The target is a DUF1858 domain-containing protein from Eubacteriales.

Target sequence: MDLQNNEITIGALISNGAAKALLKKEFPEVANPLMLQMAKKMTLASVLNLARDRYPQEKIQRVLLELQAL

Starting antibody Fv, numbered sequentially along each chain: VH: QVQLVQSGAEVKKPGASVKVSCKAFGYTFLYHEIHWVRQAPGQGLEWVGWIIPRSGNTRYAQKFQGRVTMTRDTSISTAYMELSRLRSDDTAVYYCARPVSFFFIILDSWGQGTMVTVSS VL: DIQMTQSPSSVSASVGDRVTIACQASQYIDDDLNWYQQRPGKAPQLLIYAASSLYSGVPSRFSGSGSGTDFTLTINSLQPEDFATYYCQQGKGMTATFGGGTKLEIK

All structures and binding outcomes here are computed predictions; none has been measured.

## Design 1: Y31D

Problem: Heavy-chain Tyr31, in CDR-H1, rests against target Glu29 and Tyr55. What does the replacement Y31D do?

Solution: It gives a poorer predicted binder, so the starting antibody remains the working design. The modelled complex is too uncertain to assign contacts, but losing the ring and bringing an acid near target Glu29 could both be costly.

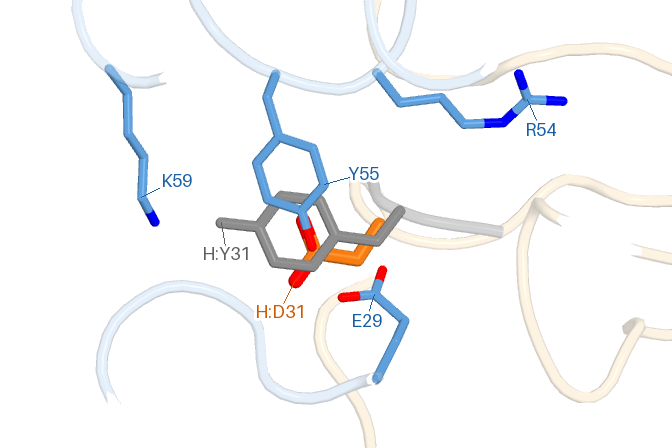
Heavy-chain Y31D, with the old side chain in gray, the new one in orange, and target Glu29, Arg54, Tyr55 and Lys59 in blue. Only one of the repeated predictions is pictured each time, with dashes for its possible hydrogen bonds; only those that persist from model to model count as bonds in the text.

## Design 2: I52V

Problem: Heavy-chain Ile52, in CDR-H2, touches target Asp53 and Arg54. Does trimming one carbon with I52V matter?

Solution: Predicted binding is about the same, and the replacement is not kept. Valine reaches both target residues, which suggests the extra carbon contributes little.

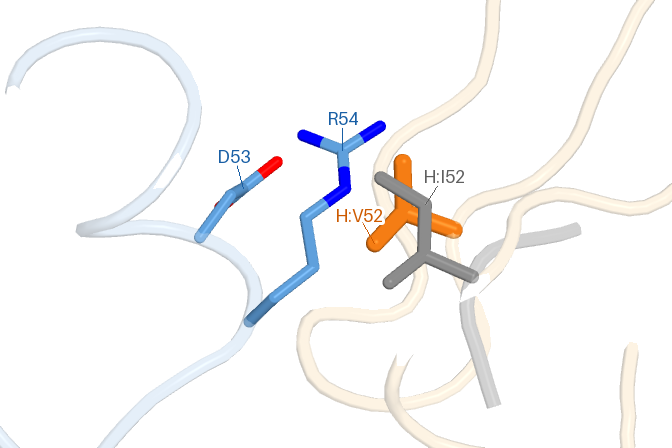
Heavy-chain I52V beside target Asp53 and Arg54.

## Design 3: Y31F and F102Y

Problem: Heavy-chain Tyr31 touches target Glu29 and Tyr55, while Phe102 in CDR-H3 sits among target Val30, Leu50, Ala51, Arg54 and Tyr55. What if Y31F removes one hydroxyl and F102Y adds another?

Solution: The result is a comparable predicted binder, and the working design stands. The antibody shifts: its Phe31 meets target Pro28 and Glu29, and its Tyr102 trades target Leu50 and Ala51 for Glu29. Heavy-chain Arg59 gains a salt bridge to target Asp53, while heavy-chain Ile52 and Arg54 lose some packing. The gains and losses may cancel.

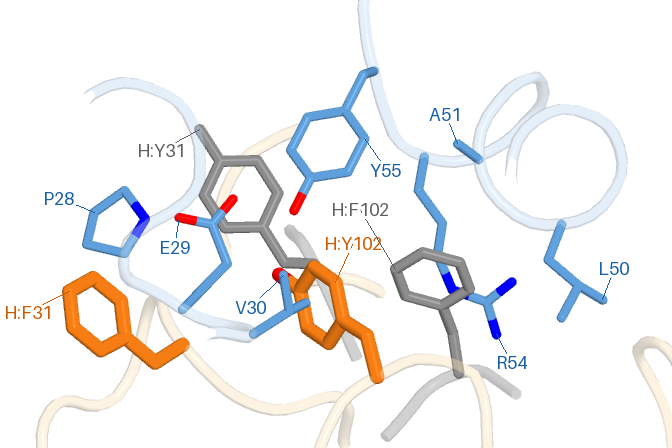
Heavy-chain Y31F and F102Y with target Pro28, Glu29, Val30, Leu50, Ala51, Arg54 and Tyr55.

## Design 4: F103L

Problem: Heavy-chain Phe103, in CDR-H3, lies on a hydrophobic patch of target Ala39, Met42, Val47 and Leu50. How does F103L fare?

Solution: It is a better predicted binder and becomes the working design. Of that patch, leucine touches only Val47, so the contacts do not explain the gain. A smaller, more flexible hydrophobic side chain may fit with less strain.

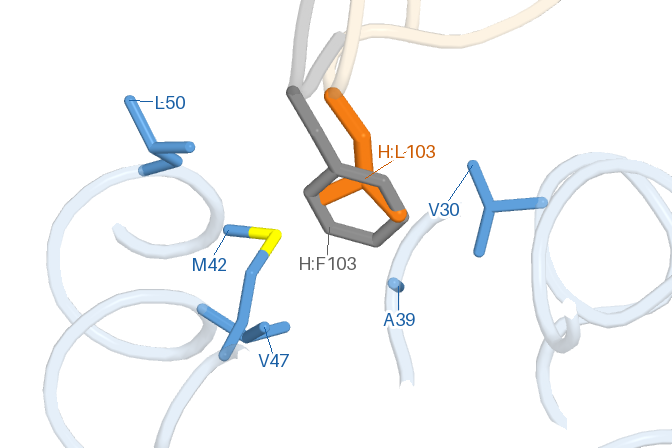
Heavy-chain F103L among target Val30, Ala39, Met42, Val47 and Leu50.

## Design 5: L30W

Problem: Heavy-chain Leu30, in CDR-H1, only grazes target Arg54. What comes of enlarging it with L30W?

Solution: Predicted binding is essentially unchanged, so leucine stays. Tryptophan finds no lasting contact, although the backbone of neighbouring heavy-chain Tyr31 gains a hydrogen bond to target Arg54. The position is probably too peripheral for bulk to matter.

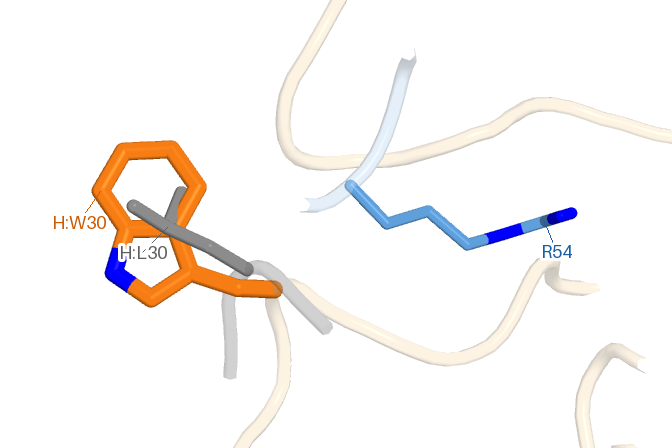
Heavy-chain L30W near target Arg54.

## Design 6: S101L

Problem: Heavy-chain Ser101, in CDR-H3, lies against target Val30 and Met35. How does S101L suit these nonpolar neighbours?

Solution: It makes a far poorer predicted binder and is dropped. Leucine leaves target Val30 and contacts Leu34, Met35 and Met38, while heavy-chain Val100 loses target Met35 and other loop contacts rearrange. The larger side chain probably disturbs how the loop sits.

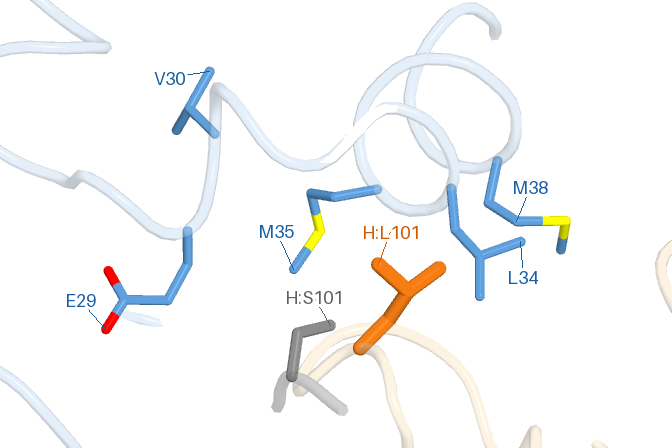
Heavy-chain S101L with target Glu29, Val30, Leu34, Met35 and Met38.

## Design 7: E33D

Problem: Heavy-chain Glu33, in CDR-H1, forms a salt bridge with target Arg54. What happens when E33D shortens the acid?

Solution: The antibody becomes a better predicted binder, and E33D joins F103L in the working design. Aspartate keeps the salt bridge. With no new partner to account for the gain, the shorter side chain may offer better geometry or give up less freedom on binding.

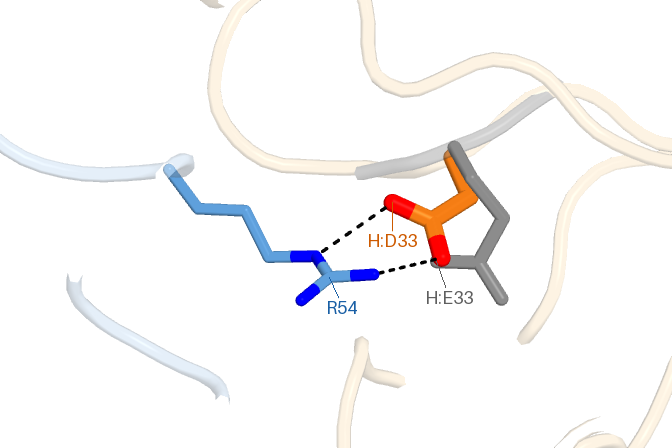
Heavy-chain E33D beside target Arg54.

## Design 8: F104E

Problem: Heavy-chain Phe104, in CDR-H3, covers target Met38 and Ala39. What is the effect of F104E?

Solution: A far poorer predicted binder results, so phenylalanine stays. Glutamate merely brushes target Met38, although heavy-chain Leu103 picks up target Met35 and Met42. A charged group is costly to strip of water and probably gets little in return from this nonpolar surface.

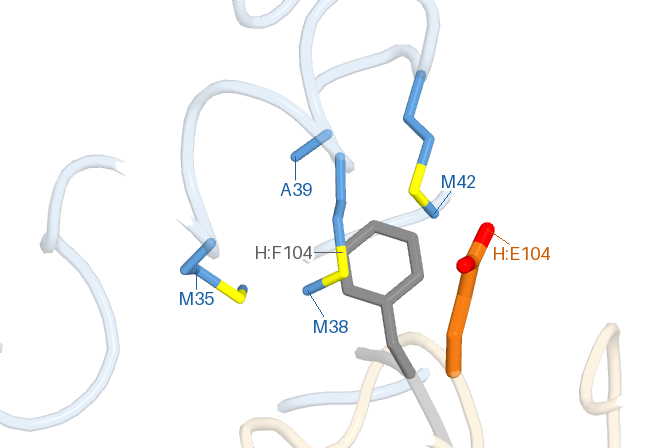
Heavy-chain F104E with target Met35, Met38, Ala39 and Met42.

## Design 9: R54D

Problem: Heavy-chain Arg54, in CDR-H2, runs along target Asp53, Arg54, Tyr55 and Pro56, and hydrogen-bonds to the backbone of target Arg54. What does reversing its charge with R54D do?

Solution: This design is a much poorer predicted binder and is set aside. Aspartate makes no consistent contact, and heavy-chain Tyr31, Ser55 and Ile106 lose packing too. It is probably too short, its side chain cannot donate the hydrogen bond, and target Asp53 may repel it.

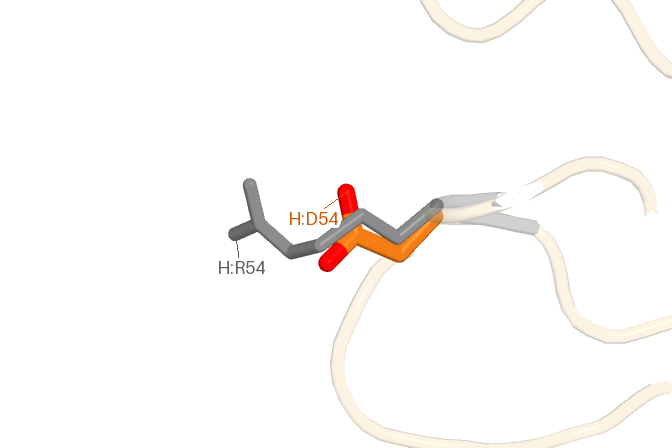
Heavy-chain R54D, with the old binder laid onto the new pose and no target residue close enough to draw.

## Design 10: R54K and F102L

Problem: Heavy-chain Arg54 spans target Asp53 to Pro56, and heavy-chain Phe102 contacts target Val30, Leu50, Ala51, Arg54 and Tyr55. R54K keeps the charge and F102L the hydrophobicity. How does the pair fare?

Solution: It yields a far poorer predicted binder, and neither replacement is kept. Lysine touches target Asp53 and Arg54 and hydrogen-bonds to the Tyr55 backbone, but misses Pro56. Leucine retains all the ring's partners, though it may fill the space between them less well. Either replacement could be responsible.

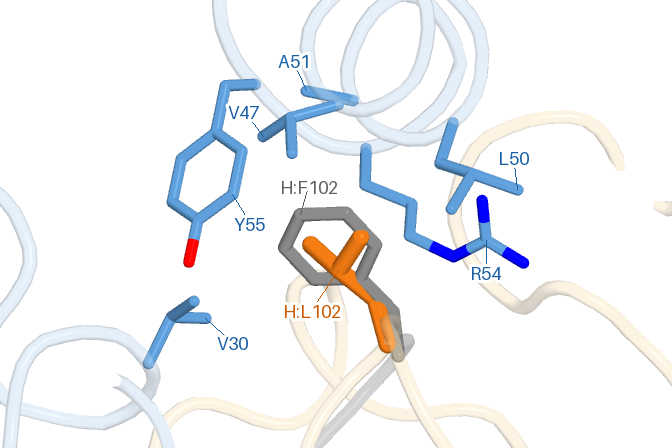
Heavy-chain F102L among target Val30, Val47, Leu50, Ala51, Arg54 and Tyr55.

## Design 11: F102V

Problem: Heavy-chain Phe102 occupies the pocket between target Val30, Leu50, Ala51, Arg54 and Tyr55. What does F102V do on its own?

Solution: The design is a far poorer predicted binder, and phenylalanine is retained. Valine touches only target Arg54. It seems too short to reach the rest of the pocket, so being hydrophobic is probably not enough here.

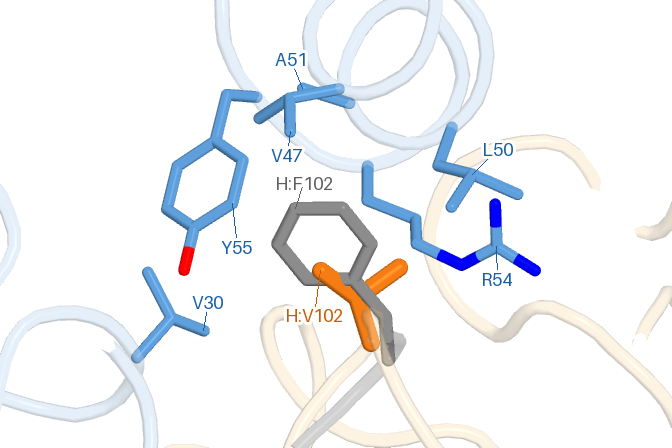
Heavy-chain F102V with target Val30, Val47, Leu50, Ala51, Arg54 and Tyr55.

## Design 12: D33Q

Problem: Heavy-chain Asp33 pairs with the positive charge of target Arg54. What if D33Q puts a neutral amide there?

Solution: That makes a poorer predicted binder, so aspartate stays. Glutamine hydrogen-bonds to the same arginine but cannot form a salt bridge, which suggests that the charge itself matters.

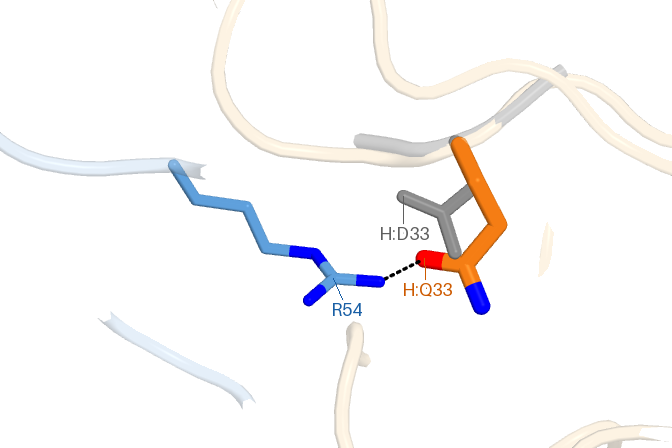
Heavy-chain D33Q beside target Arg54.

## Design 13: S101E

Problem: Heavy-chain Ser101 touches target Val30 and Met35. How does the longer, charged side chain of S101E compare?

Solution: It gives a poorer predicted binder and is not adopted. Glutamate touches the same residues, so the contacts alone offer no explanation. Since leucine also fares badly, size is the likely common cause, and a charge beside nonpolar residues may add its own cost.

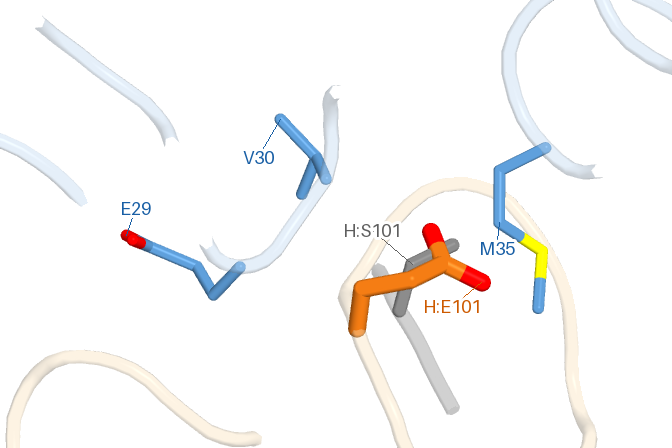
Heavy-chain S101E near target Glu29, Val30 and Met35.

## Design 14: Y31D and R54K

Problem: Heavy-chain Tyr31 leans on target Glu29 and Tyr55, and heavy-chain Arg54 on target Asp53 through Pro56. What do Y31D and R54K do together?

Solution: The combination is a poorer predicted binder, leaving the working design as it is. Aspartate has no stable partner. Lysine keeps the packing and backbone hydrogen bond at target Arg54 but loses the rest of that stretch, and heavy-chain Ser55 parts from target Asp53. Y31D was already unfavorable alone, so the lysine's share is unclear.

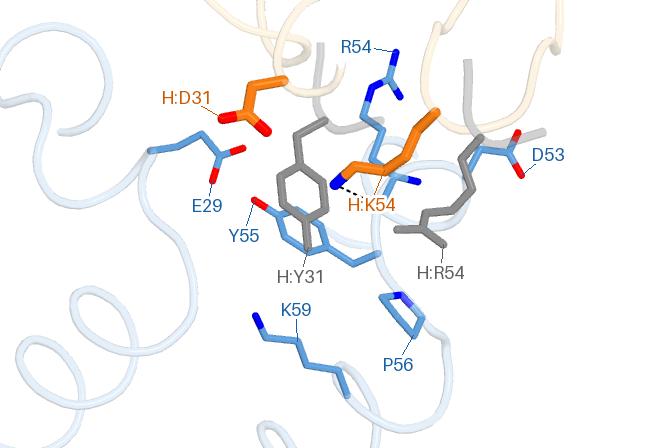
Heavy-chain Y31D and R54K with target Glu29, Asp53, Arg54, Tyr55, Pro56 and Lys59.

## Design 15: I52V and Y49S

Problem: Heavy-chain Ile52 touches target Asp53 and Arg54, and light-chain Tyr49, a framework residue, rests on target Leu34 and Met38. What follows from combining I52V with Y49S?

Solution: This is a better predicted binder, and both replacements enter the working design. Valine keeps the same partners, serine only skims target Leu34, and heavy-chain Phe104 gains target Met35. Removing the tyrosine may give CDR-H3 room to settle. The earlier neutral result for I52V points toward Y49S, but that comparison uses a different background and Y49S is not tested alone.

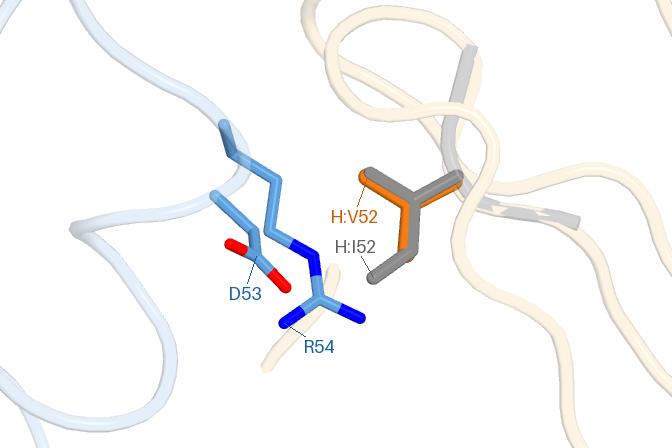
Heavy-chain I52V next to target Asp53 and Arg54.

## Design 16: F104Y

Problem: Heavy-chain Phe104 now covers target Met35, Met38 and Ala39. What does adding a hydroxyl with F104Y do?

Solution: It produces a poorer predicted binder and is discarded. Tyrosine keeps those contacts and adds a hydrogen bond to the backbone of target Met38, so the contacts do not account for the loss. The bond may not repay the cost of taking the hydroxyl out of water.

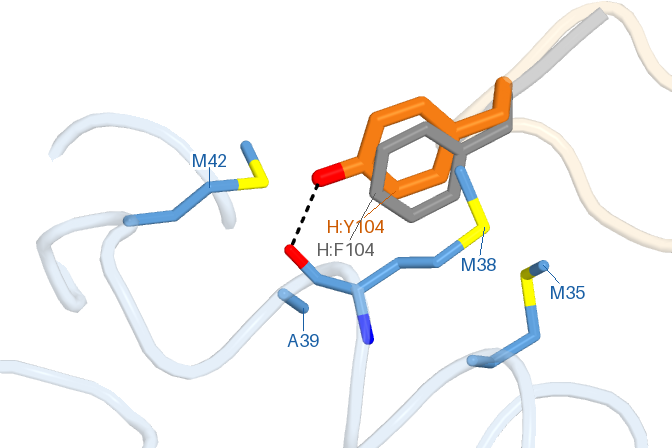
Heavy-chain F104Y with target Met35, Met38, Ala39 and Met42.

## Design 17: L103W and F104L

Problem: Heavy-chain Leu103 touches target Val30 and Val47, and heavy-chain Phe104 touches target Met35, Met38 and Ala39. What if L103W and F104L move the aromatic bulk over by one position?

Solution: The result is a poorer predicted binder, and neither is carried forward. Tryptophan keeps target Val30, trades Val47 for Met35, Ala39 and Met42, and hydrogen-bonds to the Met35 backbone. Heavy-chain Leu104 misses target Ala39, and heavy-chain Ser101 loses target Met35. Crowding by tryptophan would fit the F103L result, but the two effects cannot be separated.

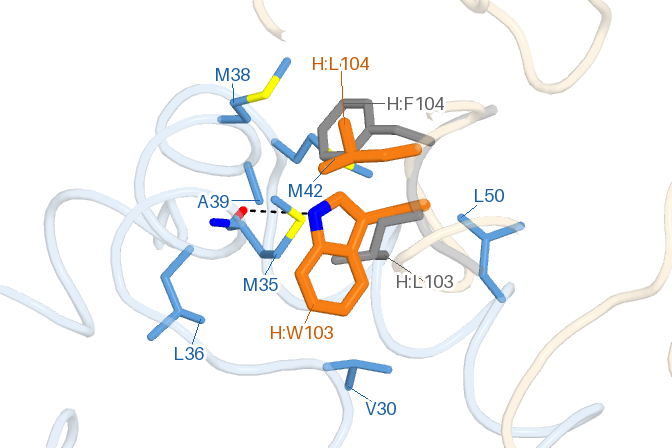
Heavy-chain L103W and F104L among target Val30, Met35, Met38, Ala39, Met42 and Leu50.

## Design 18: V52R

Problem: Heavy-chain Val52 sits against target Asp53 and Arg54, an acid and a base. How does V52R fare?

Solution: It is a far poorer predicted binder, so valine stays. No reliable placement emerges, leaving its contacts unknown. Arginine may be too large for a space that accepts valine or isoleucine, and target Arg54 may repel it.

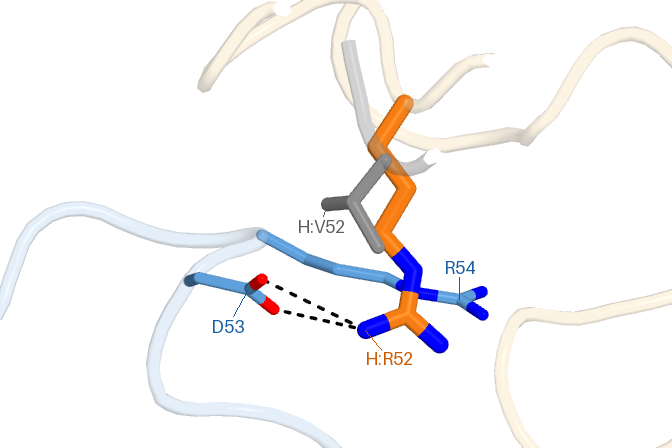
Heavy-chain V52R with target Asp53 and Arg54.

## The final design

The best overall is design 15, a far better predicted binder than the start, with a confidently modelled interface. It carries heavy-chain E33D, I52V and F103L and light-chain Y49S.

Final sequence: VH: QVQLVQSGAEVKKPGASVKVSCKAFGYTFLYHDIHWVRQAPGQGLEWVGWIVPRSGNTRYAQKFQGRVTMTRDTSISTAYMELSRLRSDDTAVYYCARPVSFLFIILDSWGQGTMVTVSS VL: DIQMTQSPSSVSASVGDRVTIACQASQYIDDDLNWYQQRPGKAPQLLISAASSLYSGVPSRFSGSGSGTDFTLTINSLQPEDFATYYCQQGKGMTATFGGGTKLEIK

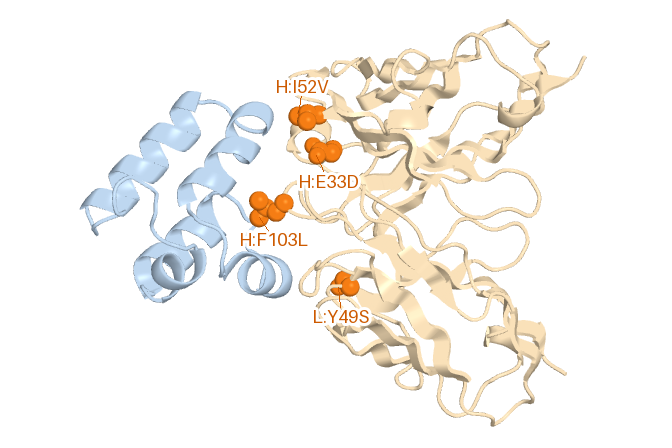
The whole final complex, with the target in pale blue, the binder in pale orange and the side chains that differ from the start as orange spheres.

The predictions favor a binder that lays a closely fitted CDR-H3 across the target's hydrophobic surface. On the heavy chain, that means phenylalanine at 102 for the pocket between target Val30, Leu50, Ala51, Arg54 and Tyr55, a medium-sized leucine at 103 against target Val30 and Val47, and phenylalanine at 104 over target Met35, Met38 and Ala39. Heavy-chain position 101 does best as a small serine, and a small residue at light-chain position 49 may help.

They also favor a close hold on target Asp53 through Pro56. Here the heavy chain supplies a short acid at 33 for the salt bridge to target Arg54, an aromatic ring at 31, valine or isoleucine at 52, and arginine at 54 to span the stretch, while its Asn57 hydrogen-bonds to target Asp53.

The predictions argue against acids at heavy-chain positions 31, 54, 101 and 104, arginine at 52, a neutral amide at 33, more bulk at 101, less bulk at 102 and a hydroxyl at 104. On this target they appear to reward suitable size and charge more than added contacts.